Sequence changes in an antibody Fv modelled against a DUF1844 domain-containing protein

The starting design is an antibody Fv that sits across a largely helical surface of its target, a DUF1844 domain-containing protein from unclassified Candidatus Omnitrophota. All structures are computed, and each change in binding is a model's assessment of the predicted interface, not a measurement.

Starting design: VH: DVKLVESGGGLVKPGGSLKLSCAASGFTFSSYNMSWVRQTPEKRLEWVAIILKNGNGSYYSDSVKGRFTISRDNAKNTLYLQMSSLKSEDTAMYYCTRSPKIVLPVGYFDYWGQGTSVTVSS VL: DIQMTQSPASLSASVGETVTITCRASGNVFNLLAWYQQKQGKSPQLLVYNARSLADGVPSRFSGSGSGTQYSLKINSLQPEDFGSYYCQHGFGTTATFGGGTKLEIK

Target: MEEEKKDFVPPKPDFSFFVTTLSLQASIALGQIANPATNKTEEDIVQAKFLIDTLGMLAEKTKGNLNIDESKLLENLLFDLRSVYLSKSKLPLDKKEKND

Here is the predicted structure of the unmutated complex.
């Protein structure tokens, strides 16, 4: 029943955690997740592009220094973020079903 | 309607192997990351593993890493869990779950199957 | 590697009461926190996602709140169908962790 603060072990920094944090910020800027400061879903395509390009820069700077899991994560995050960015910047006319 | 139907559970001895399947329908399976989540007899929920929508990445809880392999066949709309070196602690109801269409790998689990029971007992 | 502590582990309440369940994380989960309801004999069902958003079909008497490392689920004016178990869950990064659960029983 009690909160046990002393039982918690603080999370250690790692690369996967860091790039996921940036991906979260990009997802907020793409309007996929509500901004926690405003509680509103907003789009800032310029900020989204900056964050996605930052992840791309990190991919280049870390080339050859990531383990398999880190490399796959970063590759998949970038692919998905770029795909969402592209669909929003193209102003698509193809209306998909909400439930997919 | 989104539907997830697990199968392949049963009784198995410690050290044994078992392969679970989850048939998915009602959504574009290849667009979603999928997970296995288990519920122990003590009613604790434990995330087991996730596989990314393109099949090109999978992640495991520490308790199953090296013993379980998650896989998917997007042509058959089926998720799998190959379990090996089973322990009594792996006894649980195993649920197939879907993550939402967001960039993040896991997020949350918007749909759950009915589960398939695995009992590891000597 | 984020740990979750959920409290209380069990709770007795009467129909019409308001209850609050809390969930604490060992690190910031950036509002990527979900709540699930599990009725006896059934699989869990999503109630709240992203800390505050109600899943489709969930009555407005449920509300989620919190940020950073501390989150709450509030159930106003309990109904008979609300009794069961509740779980919090974070999904930041490549892993997920559930809280230990709260069994909500009729007093």
């Amino acid at each position: 029943m009690e909160e046990e603060k002393k039982d918690f072990v603080p999370p250690k920094p790692d690369f996967s955690f860091f790039v996921t944090t940036l991906s979260l910020q990009a997802s907020i800027a793409l309007g996929q997740i509500a901004n926690p400061a405003t509680n509103k879903t907003e789009e800032d395509i310029v900020q989204a592009k900056f964050l996605i390009d930052t992840l791309g820069m990190l991919a280049e700077k870390t080339k050859g220094n990531l383990n398999i899991d880190e490399s796959k994560l970063l590759e998949n995050l970038l692919f998905d973020l770029r795909s969402v960015y592209l669909s929003k910047s193209k102003l698509p006319l193809d209306k998909k079903e909400k439930n997919d | 309607d989104v539907k997830l139907v697990e199968s392949g559970g049963g009784l198995v001895k410690p050290g044994g192997s078992l392969k679970l399947s989850c048939a998915a329908s009602g959504f574009t399976f290849s667009s979603y990351n999928m997970s296995w989540v288990r519920q122990t007899p003590e009613k604790r929920l434990e995330w087991v593993a996730i596989i990314l929508k393109n099949g090109n990445g999978s992640y495991y809880s520490d308790s199953v890493k090296g013993r379980f392999t998650i896989s998917r066949d997007n042509a058959k709309n089926t998720l799998y869990l190959q379990m090996s070196s089973l322990k009594s602690e792996d006894t649980a109801m195993y649920y197939c779950t879907r993550s939402p269409k967001i960039v993040l790998p896991v997020g949350y689990f918007d749909y759950w199957g009915q589960g398939t029971s695995v009992t590891v007992s000597s | 590697d984020i740990q979750m502590t959920q409290s209380p582990a069990s709770l007795s309440a009467s129909v019409g009461e308001t209850v609050t369940i809390t969930c604490r994380a060992s690190g910031n989960v950036f509002n990527l926190l979900a709540w699930y309801q599990q009725k006896q004999g059934k699989s869990p069902q999503l109630l709240v996602y992203n800390a505050r958003s109600l899943a489709d079909g969930v009555p407005s008497r449920f509300s989620g709140s919190g940020s950073g490392t501390q989150y709450s689920l509030k159930i106003n004016s309990l109904q008979p169908e609300d009794f069961g178990s509740y779980y919090c869950q974070h999904g930041f990064g490549t892993t997920a962790t559930f809280g230990g659960g709260t069994k909500l029983e009729i007093k």

Antibody residues are marked HC (heavy chain) or LC (light chain) and numbered sequentially along each chain; target residues carry no prefix. In CDR-H3, HC V103 rests against D80 and L81, and HC L104 against S23, L24 and I33. CDR-H2 follows one helix: HC L52 and HC N54 meet N76, HC K53 forms a salt bridge with D80, and HC Y59 hydrogen-bonds to the backbone of D69 and L73. LC F92 covers F17, T20, T21 and L24, joined on that patch by LC F30 and LC L32, while LC T94 touches L73. The LC framework and the start of CDR-L1 meet the loop around F8.

1. LC F92→L improves predicted binding. This CDR-L3 leucine reaches the same F17, T20, T21 and L24 as the phenylalanine. CDR-H3 gains contacts with T20, S23 and I33, although CDR-L1 loses touch with L24 and HC N54 loses its hydrogen bond to N76. A smaller hydrophobic side chain may let the neighbouring loop settle closer. This variant becomes the current lead.

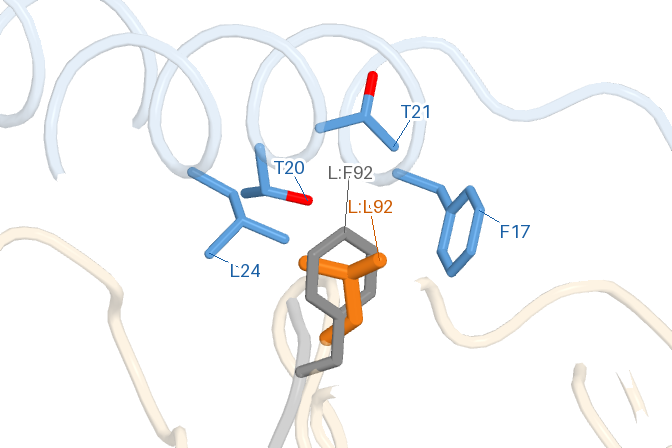
LC F92→L beside F17, T20, T21 and L24, with the old side chain gray, the new one orange and target residues blue. The close-ups each come from a single predicted structure, whose polar contacts are dashed; a bond that most other predictions lack is treated as absent in the text.

2. With HC L52→Y, predicted affinity increases. Both side chains lie against N76, so the difference appears elsewhere in CDR-H2: HC N54 regains its hydrogen bond to N76, and HC N56 now leans on K72 and bonds to N76 through its backbone. The flat ring may help seat the loop along the helix. The change is carried forward with LC L92.

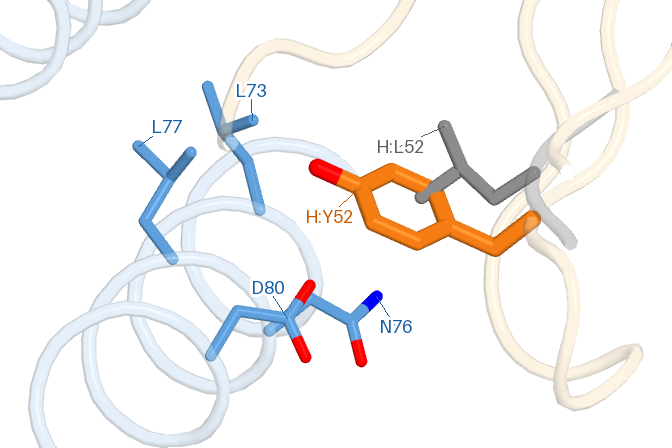
HC L52→Y with target residues L73, N76, L77 and D80.

3. LC R52→G together with LC L92→Y is predicted to be strongly deleterious. In CDR-L2, glycine gives up the arginine's marginal contact with P36 and N39. The tyrosine hydrogen-bonds to T21 but no longer covers T20 or L24, and CDR-H3 loses contacts with T20 and L73. A bulky, polar-tipped ring may fit this patch poorly, though the two changes cannot be separated. Neither is kept.

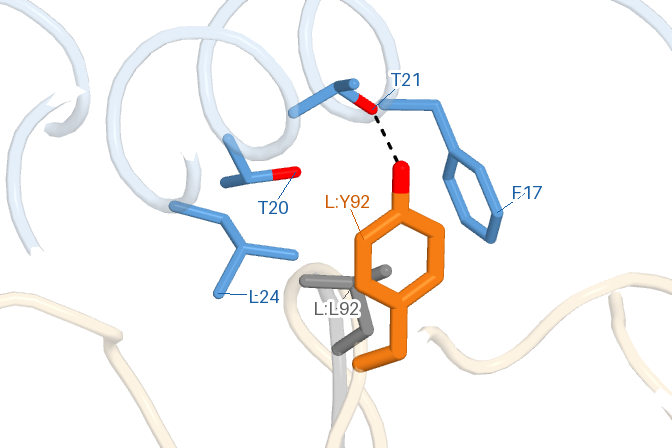
LC L92→Y with target residues F17, T20, T21 and L24.

4. HC L104→I leaves predicted binding essentially unchanged. Isoleucine meets T20, S23 and L24 just as leucine does, suggesting that this helical surface accepts either branching pattern in an aliphatic side chain of this size. The current lead retains leucine.

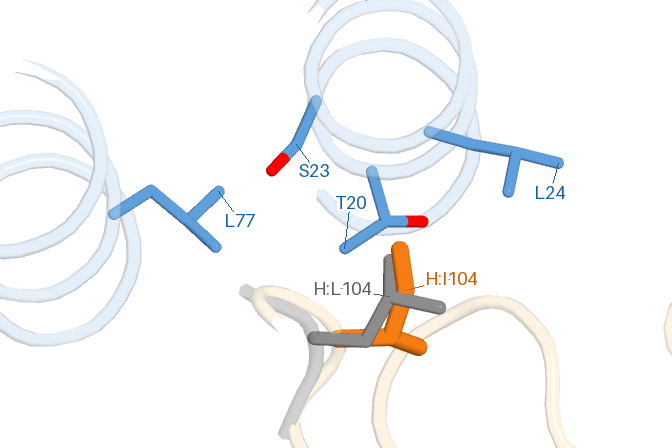
HC L104→I beside T20, S23, L24 and L77.

5. Predicted binding is reduced by HC N56→G. The backbone hydrogen bond to N76 survives, but the side chain that lies along K72 and hydrogen-bonds to it is gone. The bonds from HC N54 to N76 and from HC Y59 to L73 also disappear, so glycine may loosen CDR-H2 more widely. Asparagine stays.

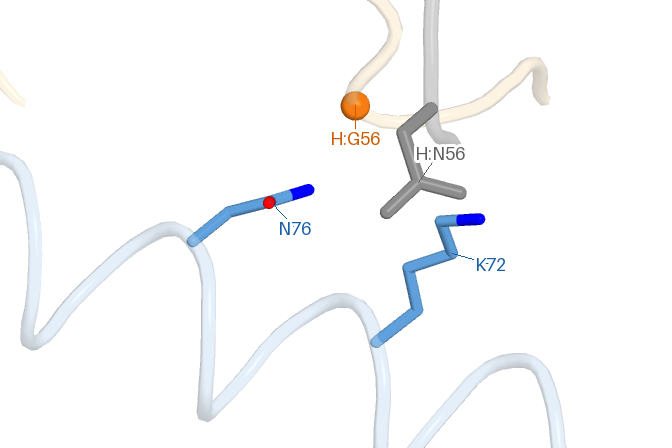
HC N56→G beside K72 and N76.

6. HC Y52→K sharply decreases predicted affinity. Lysine exchanges the ring's contact with N76 for a salt bridge to D80, while HC K53 loses its own bridge to that aspartate. HC N54 also loses its bond to N76, and HC N56 its packing against K72. The added charge appears to compete for a partner that is already engaged, and the change is dropped.

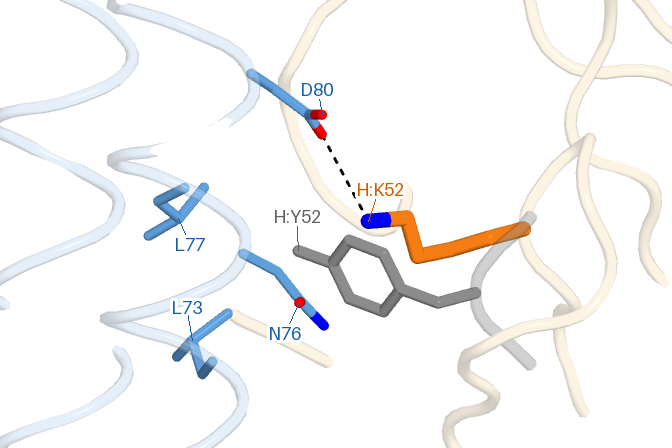
HC Y52→K with target residues L73, N76, L77 and D80.

7. LC G93→S is predicted to be deleterious. The CDR-L3 glycine hydrogen-bonds to T20 through its backbone; serine touches F17 instead, and HC L104 also loses T20. Even a small side chain seems to hinder the close approach of this loop to the helix. Glycine is retained.

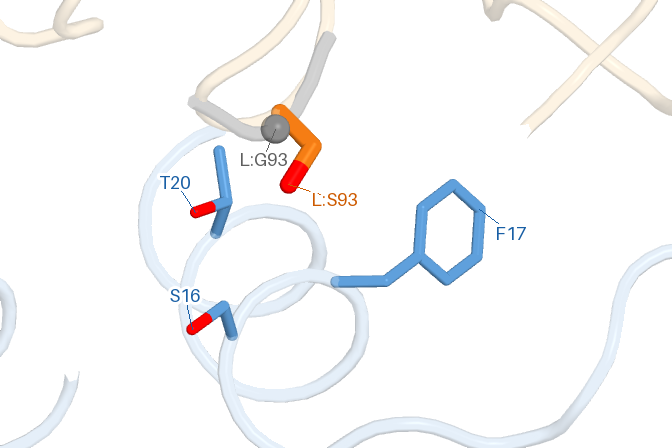
LC G93→S beside S16, F17 and T20.

8. With HC P105→T, predicted binding is greatly reduced. The CDR-H3 proline spans T20 and L73, linking two helical segments of the target. The threonine variant cannot be placed reliably on the target, so its contacts are unknown. Proline plausibly supplies both a nonpolar surface and a constraint on loop shape, and it stays.

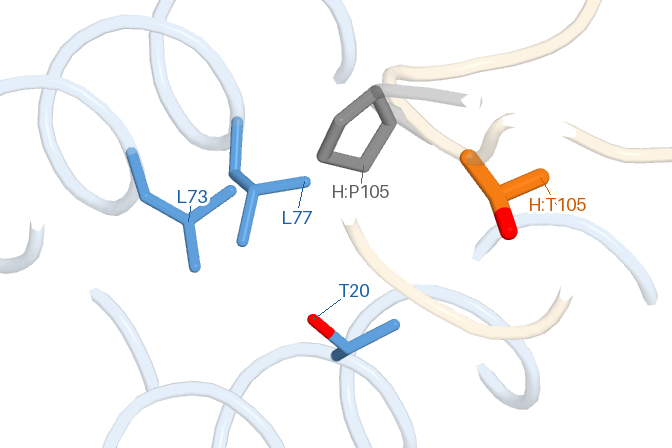
HC P105→T with target residues T20, L73 and L77.

9. Predicted affinity decreases markedly for HC Y59→N. Tyrosine lies against D69 and hydrogen-bonds to the backbone of D69 and L73, whereas asparagine makes no lasting contact with the target. HC N56 also loses contacts with K72 and N76. Although asparagine can form hydrogen bonds, it is probably too short to reach these partners. The change is not kept.

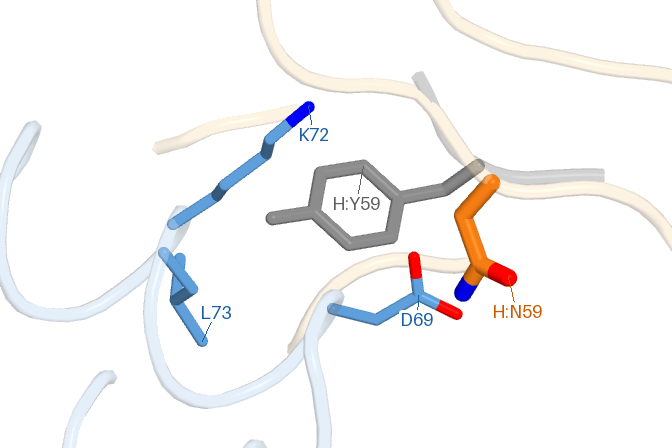
HC Y59→N beside D69, K72 and L73.

10. HC V103→S together with LC F30→Y is predicted to be beneficial. Serine keeps the backbone bond to S23 and the contact with L81, and trades valine's packing against L77 and D80 for hydrogen bonds to Q32 and D80. In CDR-L1, tyrosine reaches F17 as well as T21. Either a small residue at a partly polar site or broader aromatic contact could explain the gain. Both changes enter the current lead.

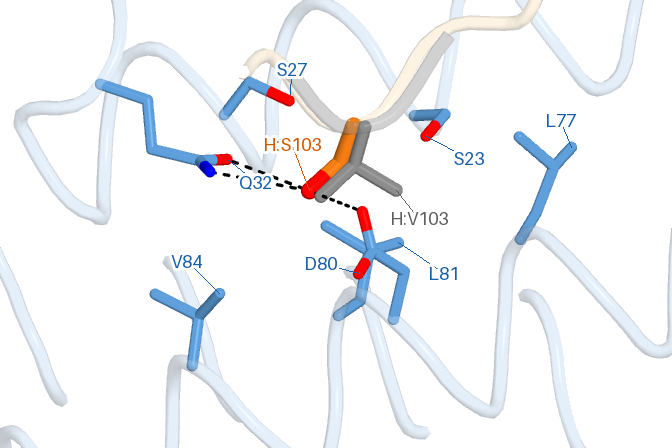
HC V103→S among S23, S27, Q32, L77, D80, L81 and V84.

11. HC I102→R greatly reduces predicted binding. Isoleucine makes a hydrophobic contact with I33 in a target loop; arginine instead lies against Q32 and hydrogen-bonds to it. The adjacent HC S103 loses its bonds to S23 and Q32, and LC Y30 loses F17. The long, charged side chain appears to disturb its neighbour while giving up a nonpolar pairing. Isoleucine remains.

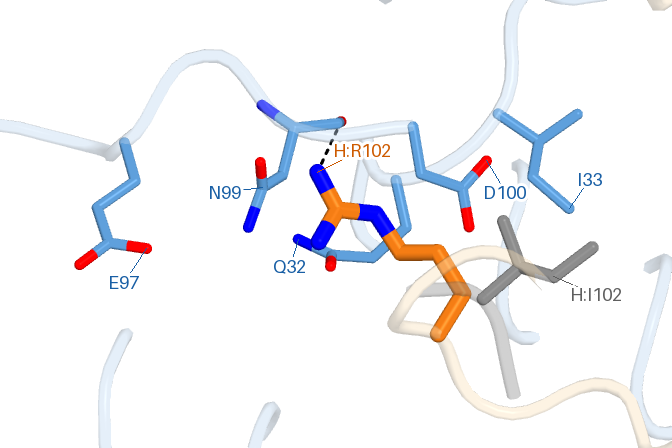
HC I102→R with target residues Q32, I33, E97, N99 and D100.

12. HC S103→A is predicted to be neutral. Alanine preserves the backbone bond to S23 and the contact with L81, but lacks serine's hydrogen bonds to Q32 and D80. Those bonds therefore seem to add little net benefit, and small size may matter more than the hydroxyl. The current lead keeps serine.

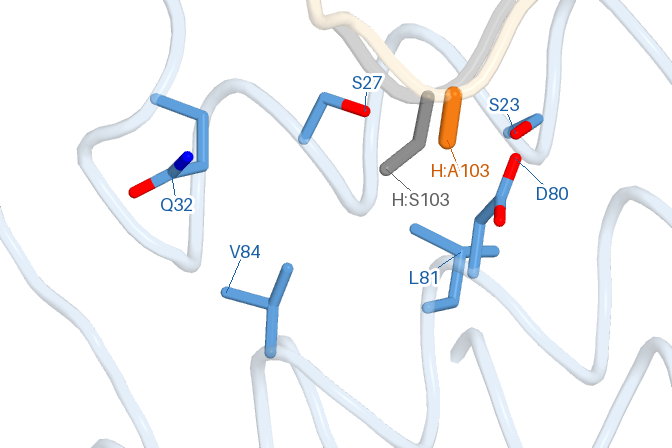
HC S103→A among S23, S27, Q32, D80, L81 and V84.

13. When LC Y30→F is combined with LC G93→T, predicted affinity decreases steeply. Phenylalanine still covers F17 and T21 and adds L24. Threonine touches F17 but forfeits glycine's backbone bond to T20, while HC L104 loses T20 and HC P105 loses both T20 and L73. The resemblance to variant 7 casts suspicion on the threonine, although this pair does not isolate it. Both changes are dropped.

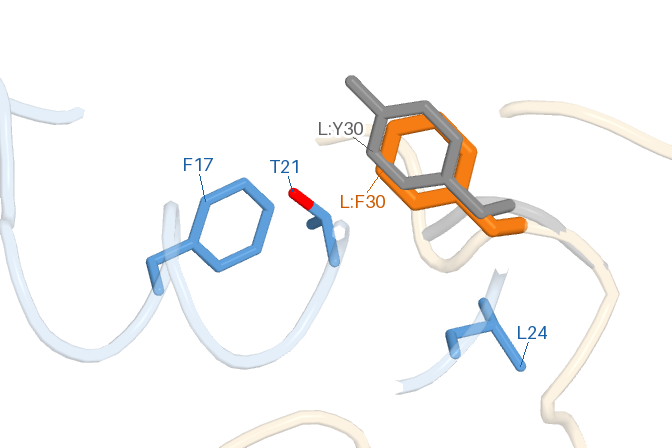
LC Y30→F beside F17, T21 and L24.

14. HC Y52→F with HC G57→A leaves predicted binding about the same. Phenylalanine rests on N76 as tyrosine does, and alanine, like glycine, only grazes K72 and N76. Unless the changes offset each other, the ring at HC 52 seems sufficient without its hydroxyl, and HC 57 has room for a methyl group. Neither is carried forward.

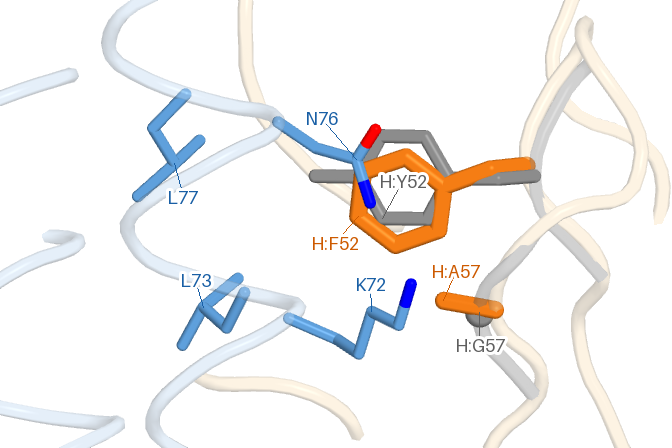
HC Y52→F and HC G57→A with target residues K72, L73, N76 and L77.

15. The pairing of HC S103→V and HC P105→A is predicted to be highly deleterious. Valine returns to L77 and D80 and adds a backbone bond to S27, giving up serine's side-chain bonds. Alanine scarcely reaches the proline's partners T20 and L73, and HC L104 loses T20 and S23. Since earlier leads accommodate valine and variant 8 also removes the proline, its loss is the likelier cause, though not a proven one. The current lead stands.

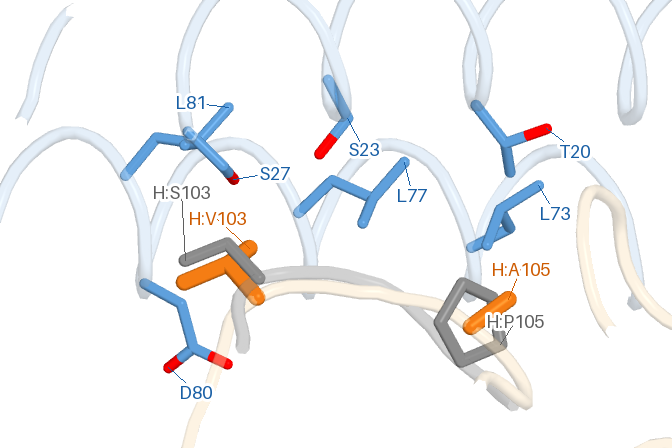
HC S103→V and HC P105→A among T20, S23, S27, L73, L77, D80 and L81.

16. Predicted affinity is essentially unchanged by LC N50→Y. The CDR-L2 asparagine only brushes I33, whereas tyrosine spreads over L24, I28, I33 and P36. CDR-H3 gains contacts with Q32, and HC N54 loses its bond to N76. The contacts do not clearly explain why the broader interface brings no predicted gain. Asparagine is kept.

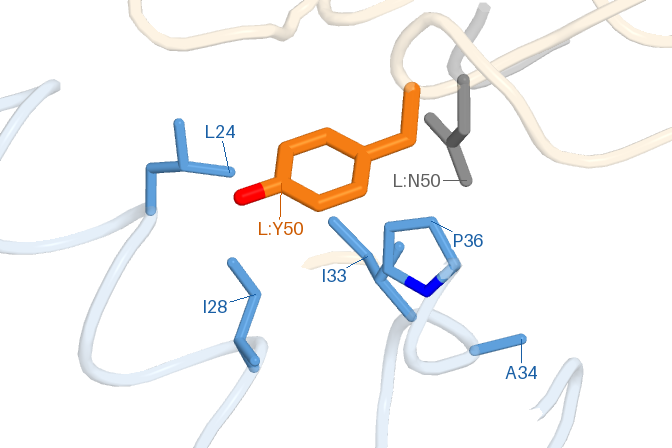
LC N50→Y beside L24, I28, I33, A34 and P36.

17. With LC G93→L, predicted binding is severely reduced. Leucine meets F17, but the backbone bond to T20 is lost, as is the contact between HC L104 and T20. The pattern repeats that of serine with a heavier penalty, consistent with a larger side chain wedging the loops away from the helix. Glycine stays.

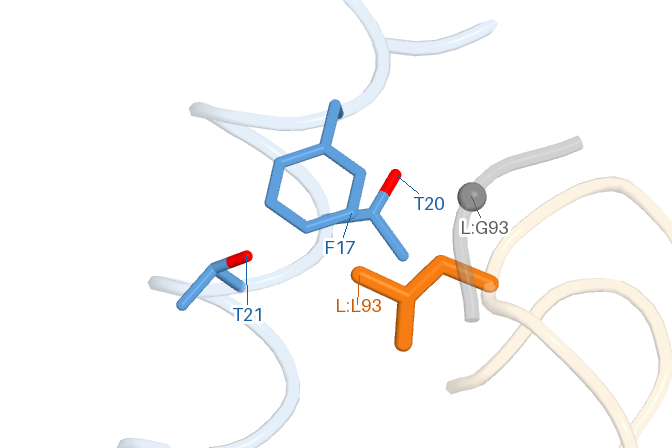
LC G93→L with target residues F17, T20 and T21.

The best design overall is variant 10, which carries HC L52→Y, HC V103→S, LC F30→Y and LC F92→L. Its predicted binding is greatly improved over the starting design, and its interface is modelled with confidence.

Final design: VH: DVKLVESGGGLVKPGGSLKLSCAASGFTFSSYNMSWVRQTPEKRLEWVAIIYKNGNGSYYSDSVKGRFTISRDNAKNTLYLQMSSLKSEDTAMYYCTRSPKISLPVGYFDYWGQGTSVTVSS VL: DIQMTQSPASLSASVGETVTITCRASGNVYNLLAWYQQKQGKSPQLLVYNARSLADGVPSRFSGSGSGTQYSLKINSLQPEDFGSYYCQHGLGTTATFGGGTKLEIK

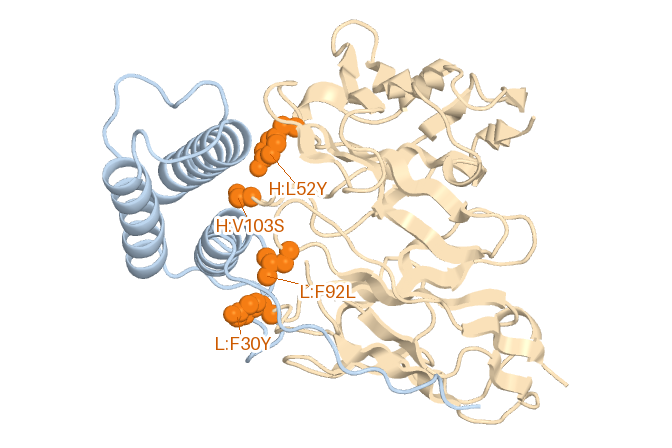
The final complex, with the target pale blue, the antibody pale orange and side chains that differ from the start as orange spheres.

Against this target, the predictions favor a close fit around T20, carried by proline at HC 105, glycine at LC 93 and leucine or isoleucine at HC 104. Beside these, they prefer leucine to phenylalanine at LC 92, and isoleucine to arginine at HC 102, facing I33. A small residue at HC 103, serine or alanine, keeps the backbone bond to S23, while tyrosine at LC 30 covers F17 and T21; the benefit of these two positions is seen only jointly. Along the helix from D69 to D80, the favored arrangement has an aromatic ring at HC 52, asparagine at HC 56, the long reach of tyrosine at HC 59, and an undisturbed salt bridge from HC K53.

The predictions disfavor adding a side chain at LC 93, replacing the CDR-H3 proline, shortening HC 56 or HC 59, and placing a positive charge at HC 52 or HC 102, where it appears to take over a neighbour's partner. Extra contact, as at LC 50, does not by itself improve predicted binding.